# Antibody Fv design against a halobacterial ArsR family regulator

The target is an ArsR family transcriptional regulator from Halobacteria, possibly a single domain of it. Its site combines acidic loops with a partly hydrophobic helix. All structures and binding effects here were computed, and none has been tested experimentally.

Target sequence: MSDAGRFDQVLEGLADPYRRQLLLALIEHNPQDDDDPDPLNIHPEGDDAHSKLNIYMGHLPKLDKMGIIEWDEDEDEIIKGPDWEEFEPLLRLIAEHKDELPKEWFEETDTD

Starting Fv: VH: DVQLQESGPSLVKPSQTLSLTCSVTGDSVTSNSWSWIRKFPGNRLEYMGYVDVNGNALYNPSLKSRISITRDTSKNQYYLDLNSVTTEDTATYYCANRKGKYWGQGTLVTVSA VL: DIVLTQSPATLSVTPGNSVSLSCRASQSVYFFLHWYQQKSHESPRLLIKFANRLVSGIPSRFSGSGSGTDFTLSINSVETEDFGMYFCQQDLQWPLTFGGGTKLEIK

The predicted pose of the binder on its target:
Amino acid sequence: MSDAGRFDQVLEGLADPYRRQLLLALIEHNPQDDDDPDPLNIHPEGDDAHSKLNIYMGHLPKLDKMGIIEWDEDEDEIIKGPDWEEFEPLLRLIAEHKDELPKEWFEETDTD
Amino acid sequence: DVQLQESGPSLVKPSQTLSLTCSVTGDSVTSNSWSWIRKFPGNRLEYMGYVDVNGNALYNPSLKSRISITRDTSKNQYYLDLNSVTTEDTATYYCANRKGKYWGQGTLVTVSA
Amino acid sequence: DIVLTQSPATLSVTPGNSVSLSCRASQSVYFFLHWYQQKSHESPRLLIKFANRLVSGIPSRFSGSGSGTDFTLSINSVETEDFGMYFCQQDLQWPLTFGGGTKLEIK
Repeated sequence: MSDAGRFDQVLEGLADPYRRQLLLALIEHNPQDDDDPDPLNIHPEGDDAHSKLNIYMGHLPKLDKMGIIEWDEDEDEIIKGPDWEEFEPLLRLIAEHKDELPKEWFEETDTD
Repeated sequence: DVQLQESGPSLVKPSQTLSLTCSVTGDSVTSNSWSWIRKFPGNRLEYMGYVDVNGNALYNPSLKSRISITRDTSKNQYYLDLNSVTTEDTATYYCANRKGKYWGQGTLVTVSA
Repeated sequence: DIVLTQSPATLSVTPGNSVSLSCRASQSVYFFLHWYQQKSHESPRLLIKFANRLVSGIPSRFSGSGSGTDFTLSINSVETEDFGMYFCQQDLQWPLTFGGGTKLEIK
């Protein structure tokens, strides 16, 4: 993998609406709040089996392996991972300009 | 630190509505998803339903239109209403958070004429 | 609905010995399987979540294994406080369902 592959990994982390919503929630999280992001609260319809499988078997392991997040499995909560700082600049840029971007880029659709 | 306490009648007549309250302390009722679970005589457990952090409820299809789970943010409580009860609804009723970390002590409700 | 079948229904054990309790699902629940303990006159207590994740505060003699349809709760060196009912619960598909339970009792 070339050294340019780090930026490609950042883009891969963002190449899904659920992952974008989760990571932006982590950017906007106030450390004074007791309400850490919960995987199912990011996707309220997560109690259907398909969504739950995508989140827990696909998205969370992927982001955790990339070091973007750390999944607290005991509390089923998400915190910033050891490599969060490699992703943060792009996430902040997106968050600061979110209102200038198409809204559908940050929303899951039930097109299936 | 989070504590759940069921309250309500211990005896209900058939065809009436069973109404239970769960009082939540140590956490806001809006910060968790809150469930009702019952244990029948003979140790069979049934997951009745829950209300999520947005106030939307999901119900076990076996209870269909008989069940309602609601919450009151000002009292920090959530509720079970089970309509048209029969003796087969005799059980110990538990409030719990959806993830099962916090449970109330349980309340036995007997449905008898 | 996903049916969970627990076996044996009753398991007699002398304290100090180790035991394994079985839970089998009617279809794959992947790792979305939790274990609860319920002692007489107490509320259920979550022991293991997601098949093999020990809950904070639960003694390390408890462990879980399995995935898909076949799950096991193991207790190494059973203590007198461990006697009671054990239930598995699947958390993949609504409605969430419980197994019928295994009663762990003193031999």

Numbering is sequential along each chain. Binder residues are marked heavy or light, and all others belong to the target.

In the starting model, heavy Y50 and R98 engaged D47, while heavy K99 paired with D38 and D76. Light Y30, F31, F32 and F50 covered the helix around L53, Y56 and M57, and light D91 paired with K52. Each mutant was built on and compared with the best design so far, the incumbent.

1. Heavy S33I was predicted to bind better and became the incumbent. Serine in this CDR-H1 position had no stable contact, whereas isoleucine packed against H43. Heavy R98 also settled against H43, and heavy L58 against G46 and D47, suggesting that the larger hydrophobic side chain helped seat this loop.

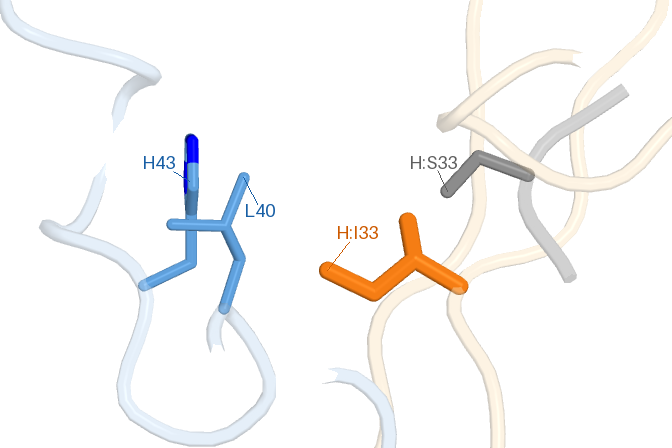
Heavy S33I near target L40 and H43, with the old side chain gray, the new one orange and target residues blue. Throughout, dashed lines are the polar contacts of just the one model drawn; the text follows the consensus of the predictions, so the two can differ.

2. Heavy I33S, Y50N and R98K together scored below the incumbent. None of the new residues held a contact, so the packing on H43 disappeared along with the tyrosine's hydrogen bond and the arginine's salt bridge to D47. The cost could not be divided among the mutations.

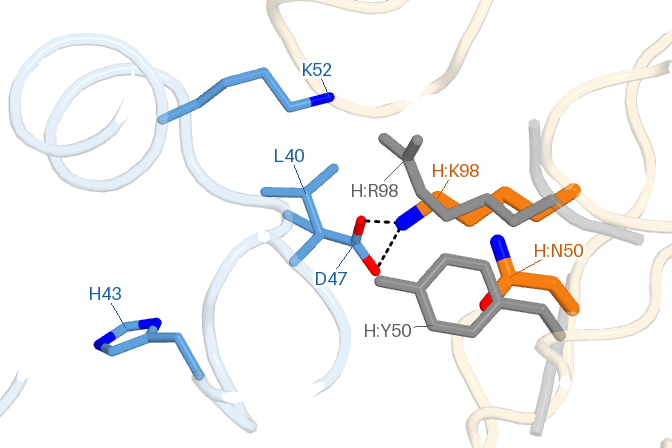
Heavy R98K and Y50N near target H43, D47 and K52.

3. Heavy I33A with light Y30L and F32Y was predicted to bind far worse. The original residues had touched H43 and the helix at K52, L53 and Y56. The mutant could not be placed reliably on the target, leaving no contacts to explain the drop.

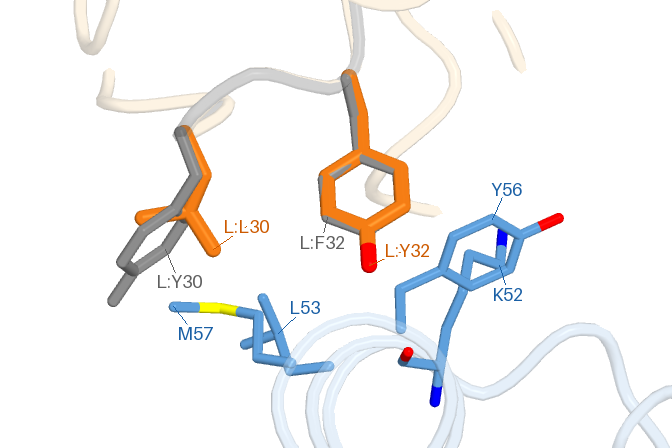
Light F32Y and Y30L, laid onto the incumbent's pose, near target K52, L53, Y56 and M57.

4. Light Y30W was predicted to be neutral and was not kept. The larger CDR-L1 ring retained L53 and reached M57, while heavy K101 lost its salt bridge to E75. The helix apparently had room for either aromatic residue.

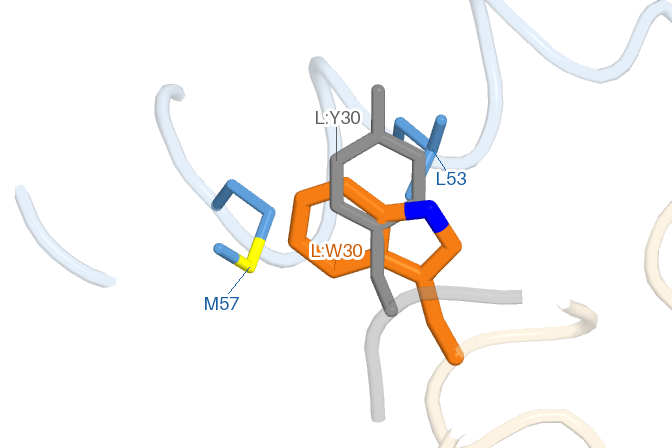
Light Y30W beside target L53 and M57.

5. Heavy L58R with heavy K101E scored level with the incumbent, which stayed. Arginine only grazed D47 and D48, where leucine had packed on G46 and D47. Glutamate replaced a salt bridge to E75 with like-charge proximity, and packing on H43 was lost. These contacts did not explain the absence of a penalty.

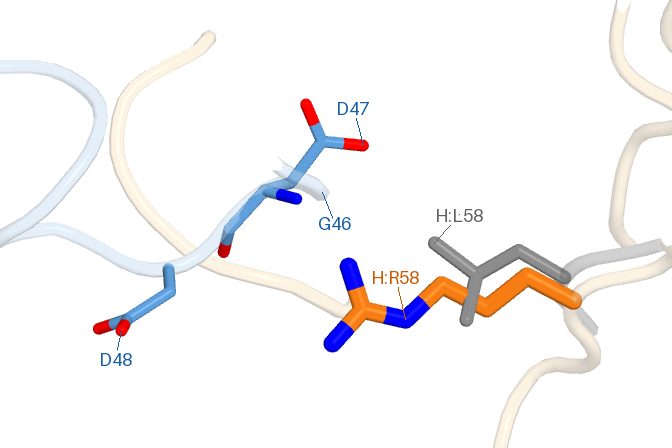
Heavy L58R near target G46, D47 and D48.

6. Light L54P and D91E left predicted affinity about unchanged and were dropped. Light position 54 had no stable contact either way. In CDR-L3, glutamate kept the backbone hydrogen bond to K52 but lost both the salt bridge and the unfavorable closeness to D47, changes that may have offset each other.

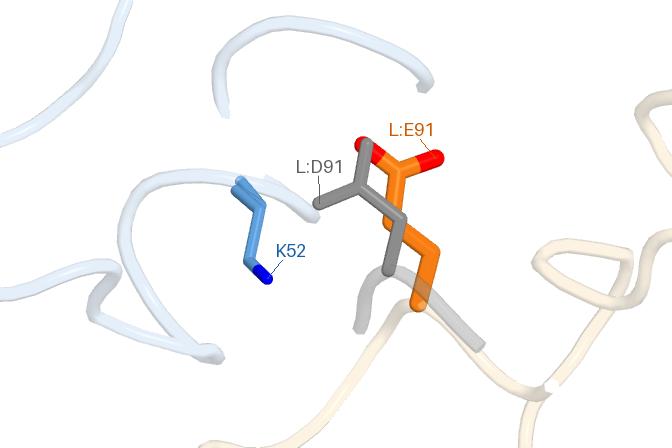
Light D91E beside target K52.

7. Light F32L was neither superior nor inferior by the score, so the incumbent remained. Phenylalanine had packed against K52, L53 and Y56, and leucine kept only Y56. A smaller hydrophobic side chain seemed sufficient here.

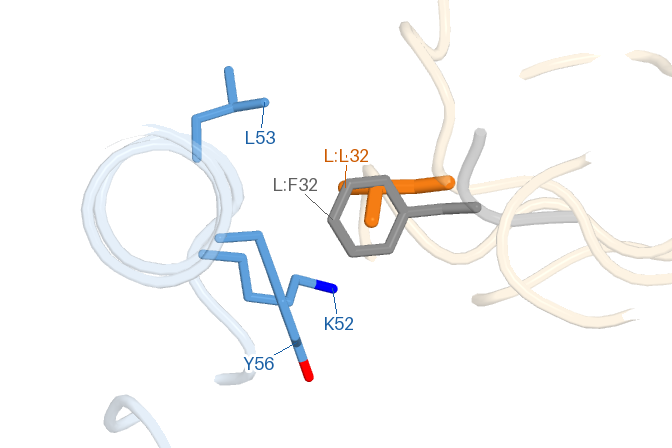
Light F32L near target K52, L53 and Y56.

8. Heavy R98Q with light S56R was expected to reduce affinity. Uncharged glutamine in CDR-H3 lost the D47 salt bridge and H43 packing, the pose shifted, and heavy Y50 stopped packing on D47. Light position 56 only brushed E75 in both designs, making the heavy mutation the likelier cause.

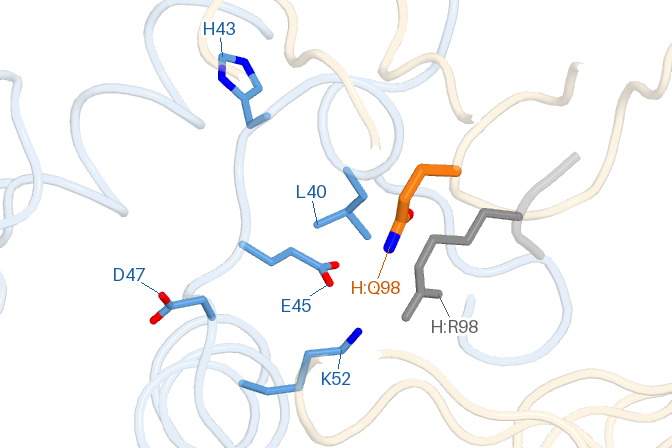
Heavy R98Q near target H43, D47 and K52.

9. Heavy N32G and light R53L were predicted to be neutral as a pair and were not adopted. Glycine gave up a marginal contact with N41, and leucine lost the salt bridge to E73. Light K49 gained one to D74, which may have compensated.

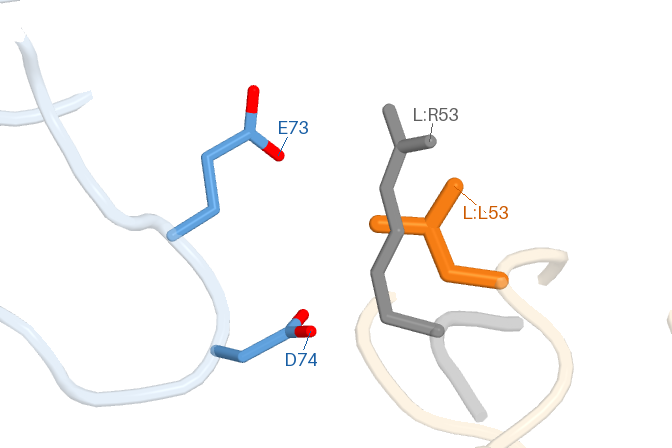
Light R53L near target E73 and D74.

10. The light triple F31M, F50L and W94Y was inferior by the score. Methionine kept M57 but lost Y56, and leucine hardly reached Y56. Tyrosine retained packing on D47 and added a backbone hydrogen bond, though heavy L58 left that loop. Removing the rings around Y56 was a plausible cause, but was not tested separately.

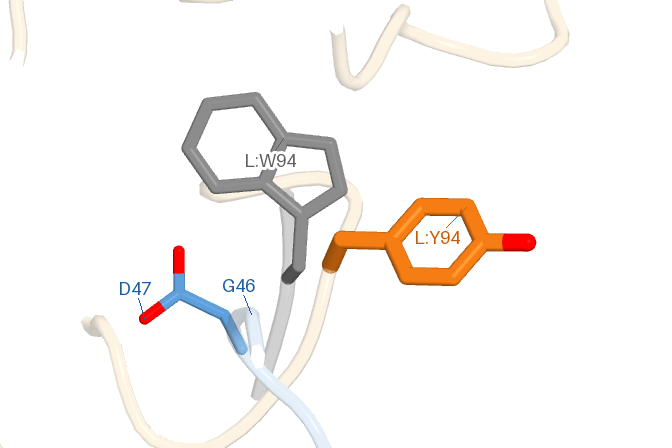
Light W94Y beside target G46 and D47.

11. Heavy S31W with light K49R was expected to enhance affinity, and both were carried forward. Arginine at this framework position kept the hydrogen bond to the D74 backbone and added one to that of E75, as suits a guanidinium group with its many donors. Heavy K101 also gained a salt bridge to E77. Tryptophan, like the serine before it, only skimmed the target, but neither mutation was tested alone.

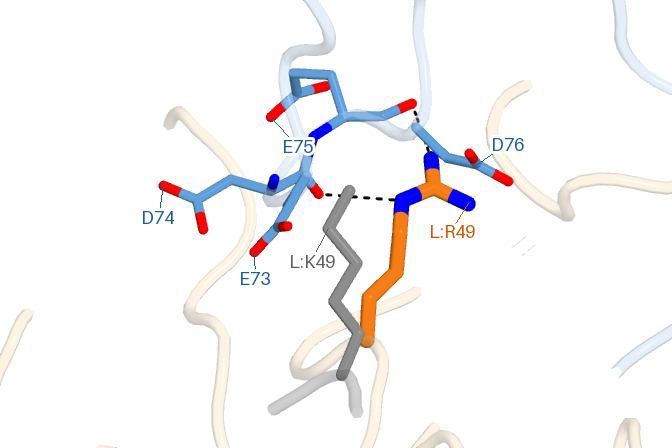
Light K49R beside target E73, D74, E75 and D76.

12. Heavy K99R scored about the same as the incumbent and was not kept. Lysine had paired with D76, while arginine also reached D36 and E77 and bonded to the backbone of E75 and D76. The pose shifted, and light S56 lost its hydrogen bond to E75. Extra salt bridges brought no clear predicted gain.

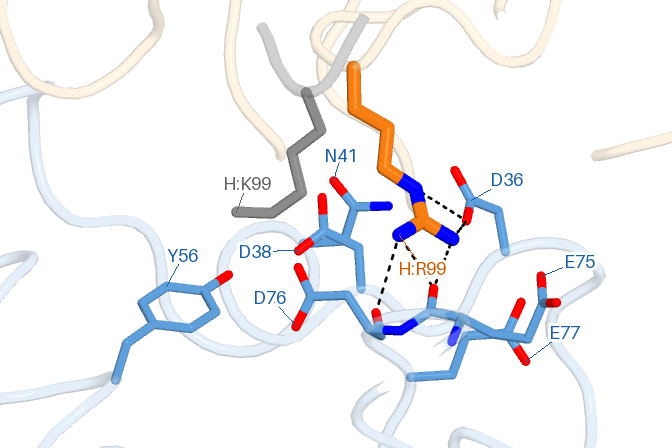
Heavy K99R among target D36, D38, E75, D76 and E77.

13. Heavy T30R and K99R with light F32L scored above the incumbent and replaced it. Heavy R99 kept the D76 salt bridge, packed on L40 and hydrogen-bonded to Y56. Light L32 held L53 and Y56 but not K52. Previously out of contact, heavy position 30 now just brushed D35, while nearby heavy S28 and W31 hydrogen-bonded to D34 and D35, respectively. Heavy K99R and light F32L had each been neutral alone, so the gain may have come from heavy T30R or from the combination.

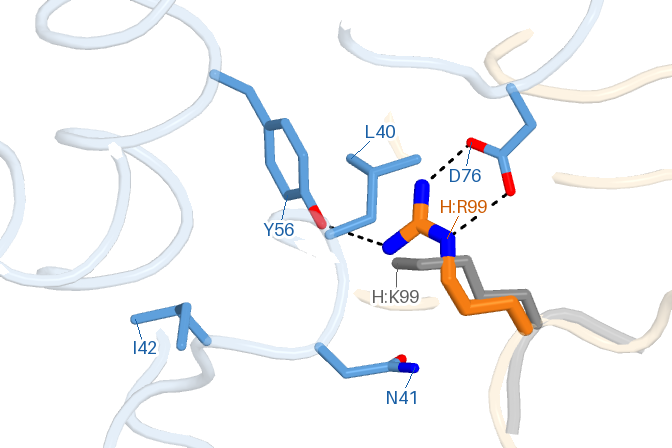
Heavy K99R near target L40, Y56 and D76.

14. Heavy N32L was predicted to be deleterious. Asparagine had by now formed a hydrogen bond to N41, which the leucine side chain could not make. The bonds from heavy S28 and W31 to D34 and D35 also vanished. The asparagine may have been steadying CDR-H1 in this arrangement, a role it had apparently lacked when glycine was tolerated earlier.

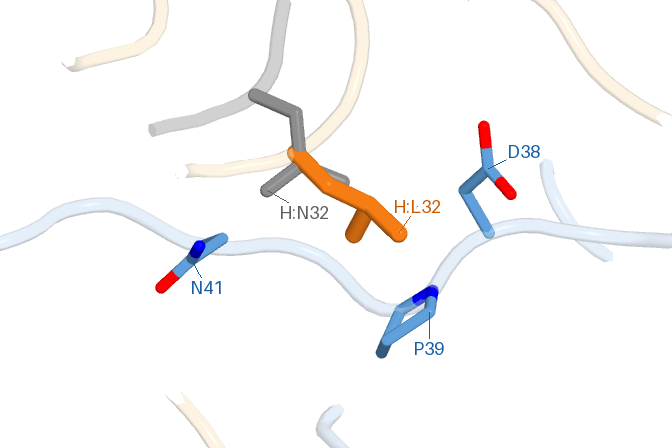
Heavy N32L near target D38, P39 and N41.

15. Heavy L58M with heavy R98K was predicted to bind worse. Methionine lost leucine's packing on G46 and D47. Lysine preserved the D47 salt bridge but neither packed on nor hydrogen-bonded to H43. Charge alone may not replace arginine's flat guanidinium group, although either mutation could have contributed.

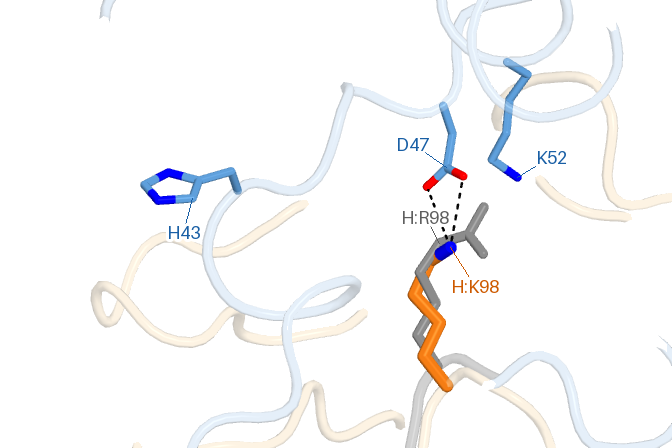
Heavy R98K near target H43, D47 and K52.

16. Heavy N32T and R98K with light L54F scored below the incumbent. Threonine lost the N41 hydrogen bond, lysine again held D47 without H43, and light position 54 stayed peripheral. The pose shifted, pulling heavy S28 and W31 off D34 and D35 and bringing heavy D27 and D1 near those like charges.

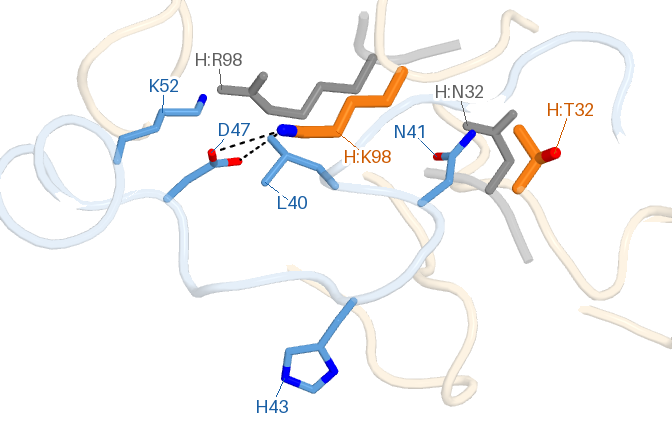
Heavy R98K and N32T near target N41, H43, D47 and K52.

17. Heavy I33T with light D91G was expected to reduce affinity. The smaller, more polar threonine scarcely met N41 and H43, where isoleucine had packed. Glycine kept the backbone bond to K52 but lost the salt bridge. Since that bridge had been lost without penalty in mutant 6, the heavy mutation was the stronger suspect.

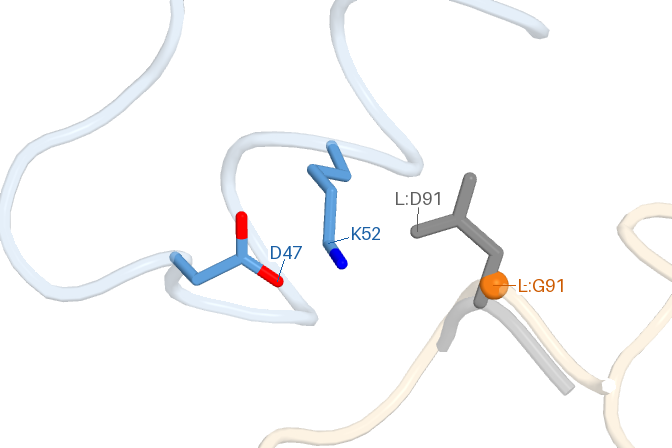
Light D91G near target D47 and K52.

The best design overall was mutant 13, carrying heavy T30R, S31W, S33I and K99R and light F32L and K49R. It was predicted to bind far better than the starting Fv, with a confidently modeled interface.

Final Fv: VH: DVQLQESGPSLVKPSQTLSLTCSVTGDSVRWNIWSWIRKFPGNRLEYMGYVDVNGNALYNPSLKSRISITRDTSKNQYYLDLNSVTTEDTATYYCANRRGKYWGQGTLVTVSA VL: DIVLTQSPATLSVTPGNSVSLSCRASQSVYFLLHWYQQKSHESPRLLIRFANRLVSGIPSRFSGSGSGTDFTLSINSVETEDFGMYFCQQDLQWPLTFGGGTKLEIK

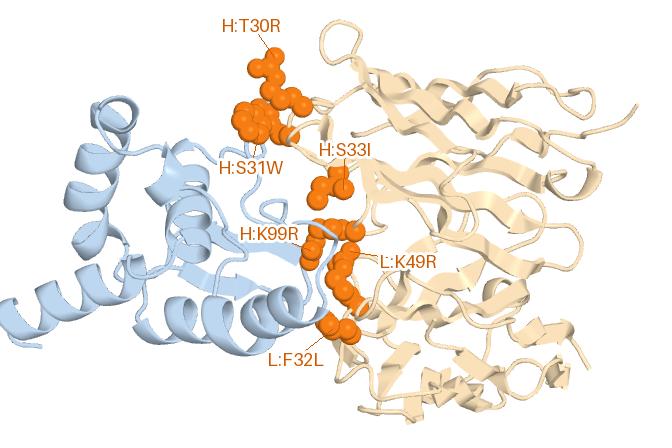
The final complex, with the target pale blue, the binder pale orange and side chains that differ from the start as orange spheres.

## What the predictions favor

On the loop from N41 to D47, the predictions favor isoleucine at heavy 33, the only mutation that scored better on its own. They also favor heavy R98, which spanned H43 and D47, with heavy Y50 alongside. Every mutant replacing that arginine scored lower, though all carried other mutations. Once heavy S28 and W31 engaged D34 and D35, asparagine was preferred at heavy 32 for its bond to N41.

On the helix, the models favor hydrophobic cover for L53, Y56 and M57, with aromatic rings at light 31 and 50 the safer choice. Light 30 accepted tyrosine or tryptophan, light 32 accepted phenylalanine or leucine, and light D91 supplied a partner for K52. Around D76, the favored design used arginines at heavy 99 and light 49.

The predictions argue against shrinking heavy 33, replacing heavy R98 or putting leucine at heavy 32. They also caution against adding charge for its own sake, since some salt bridges to the target's acidic residues came and went with little predicted effect.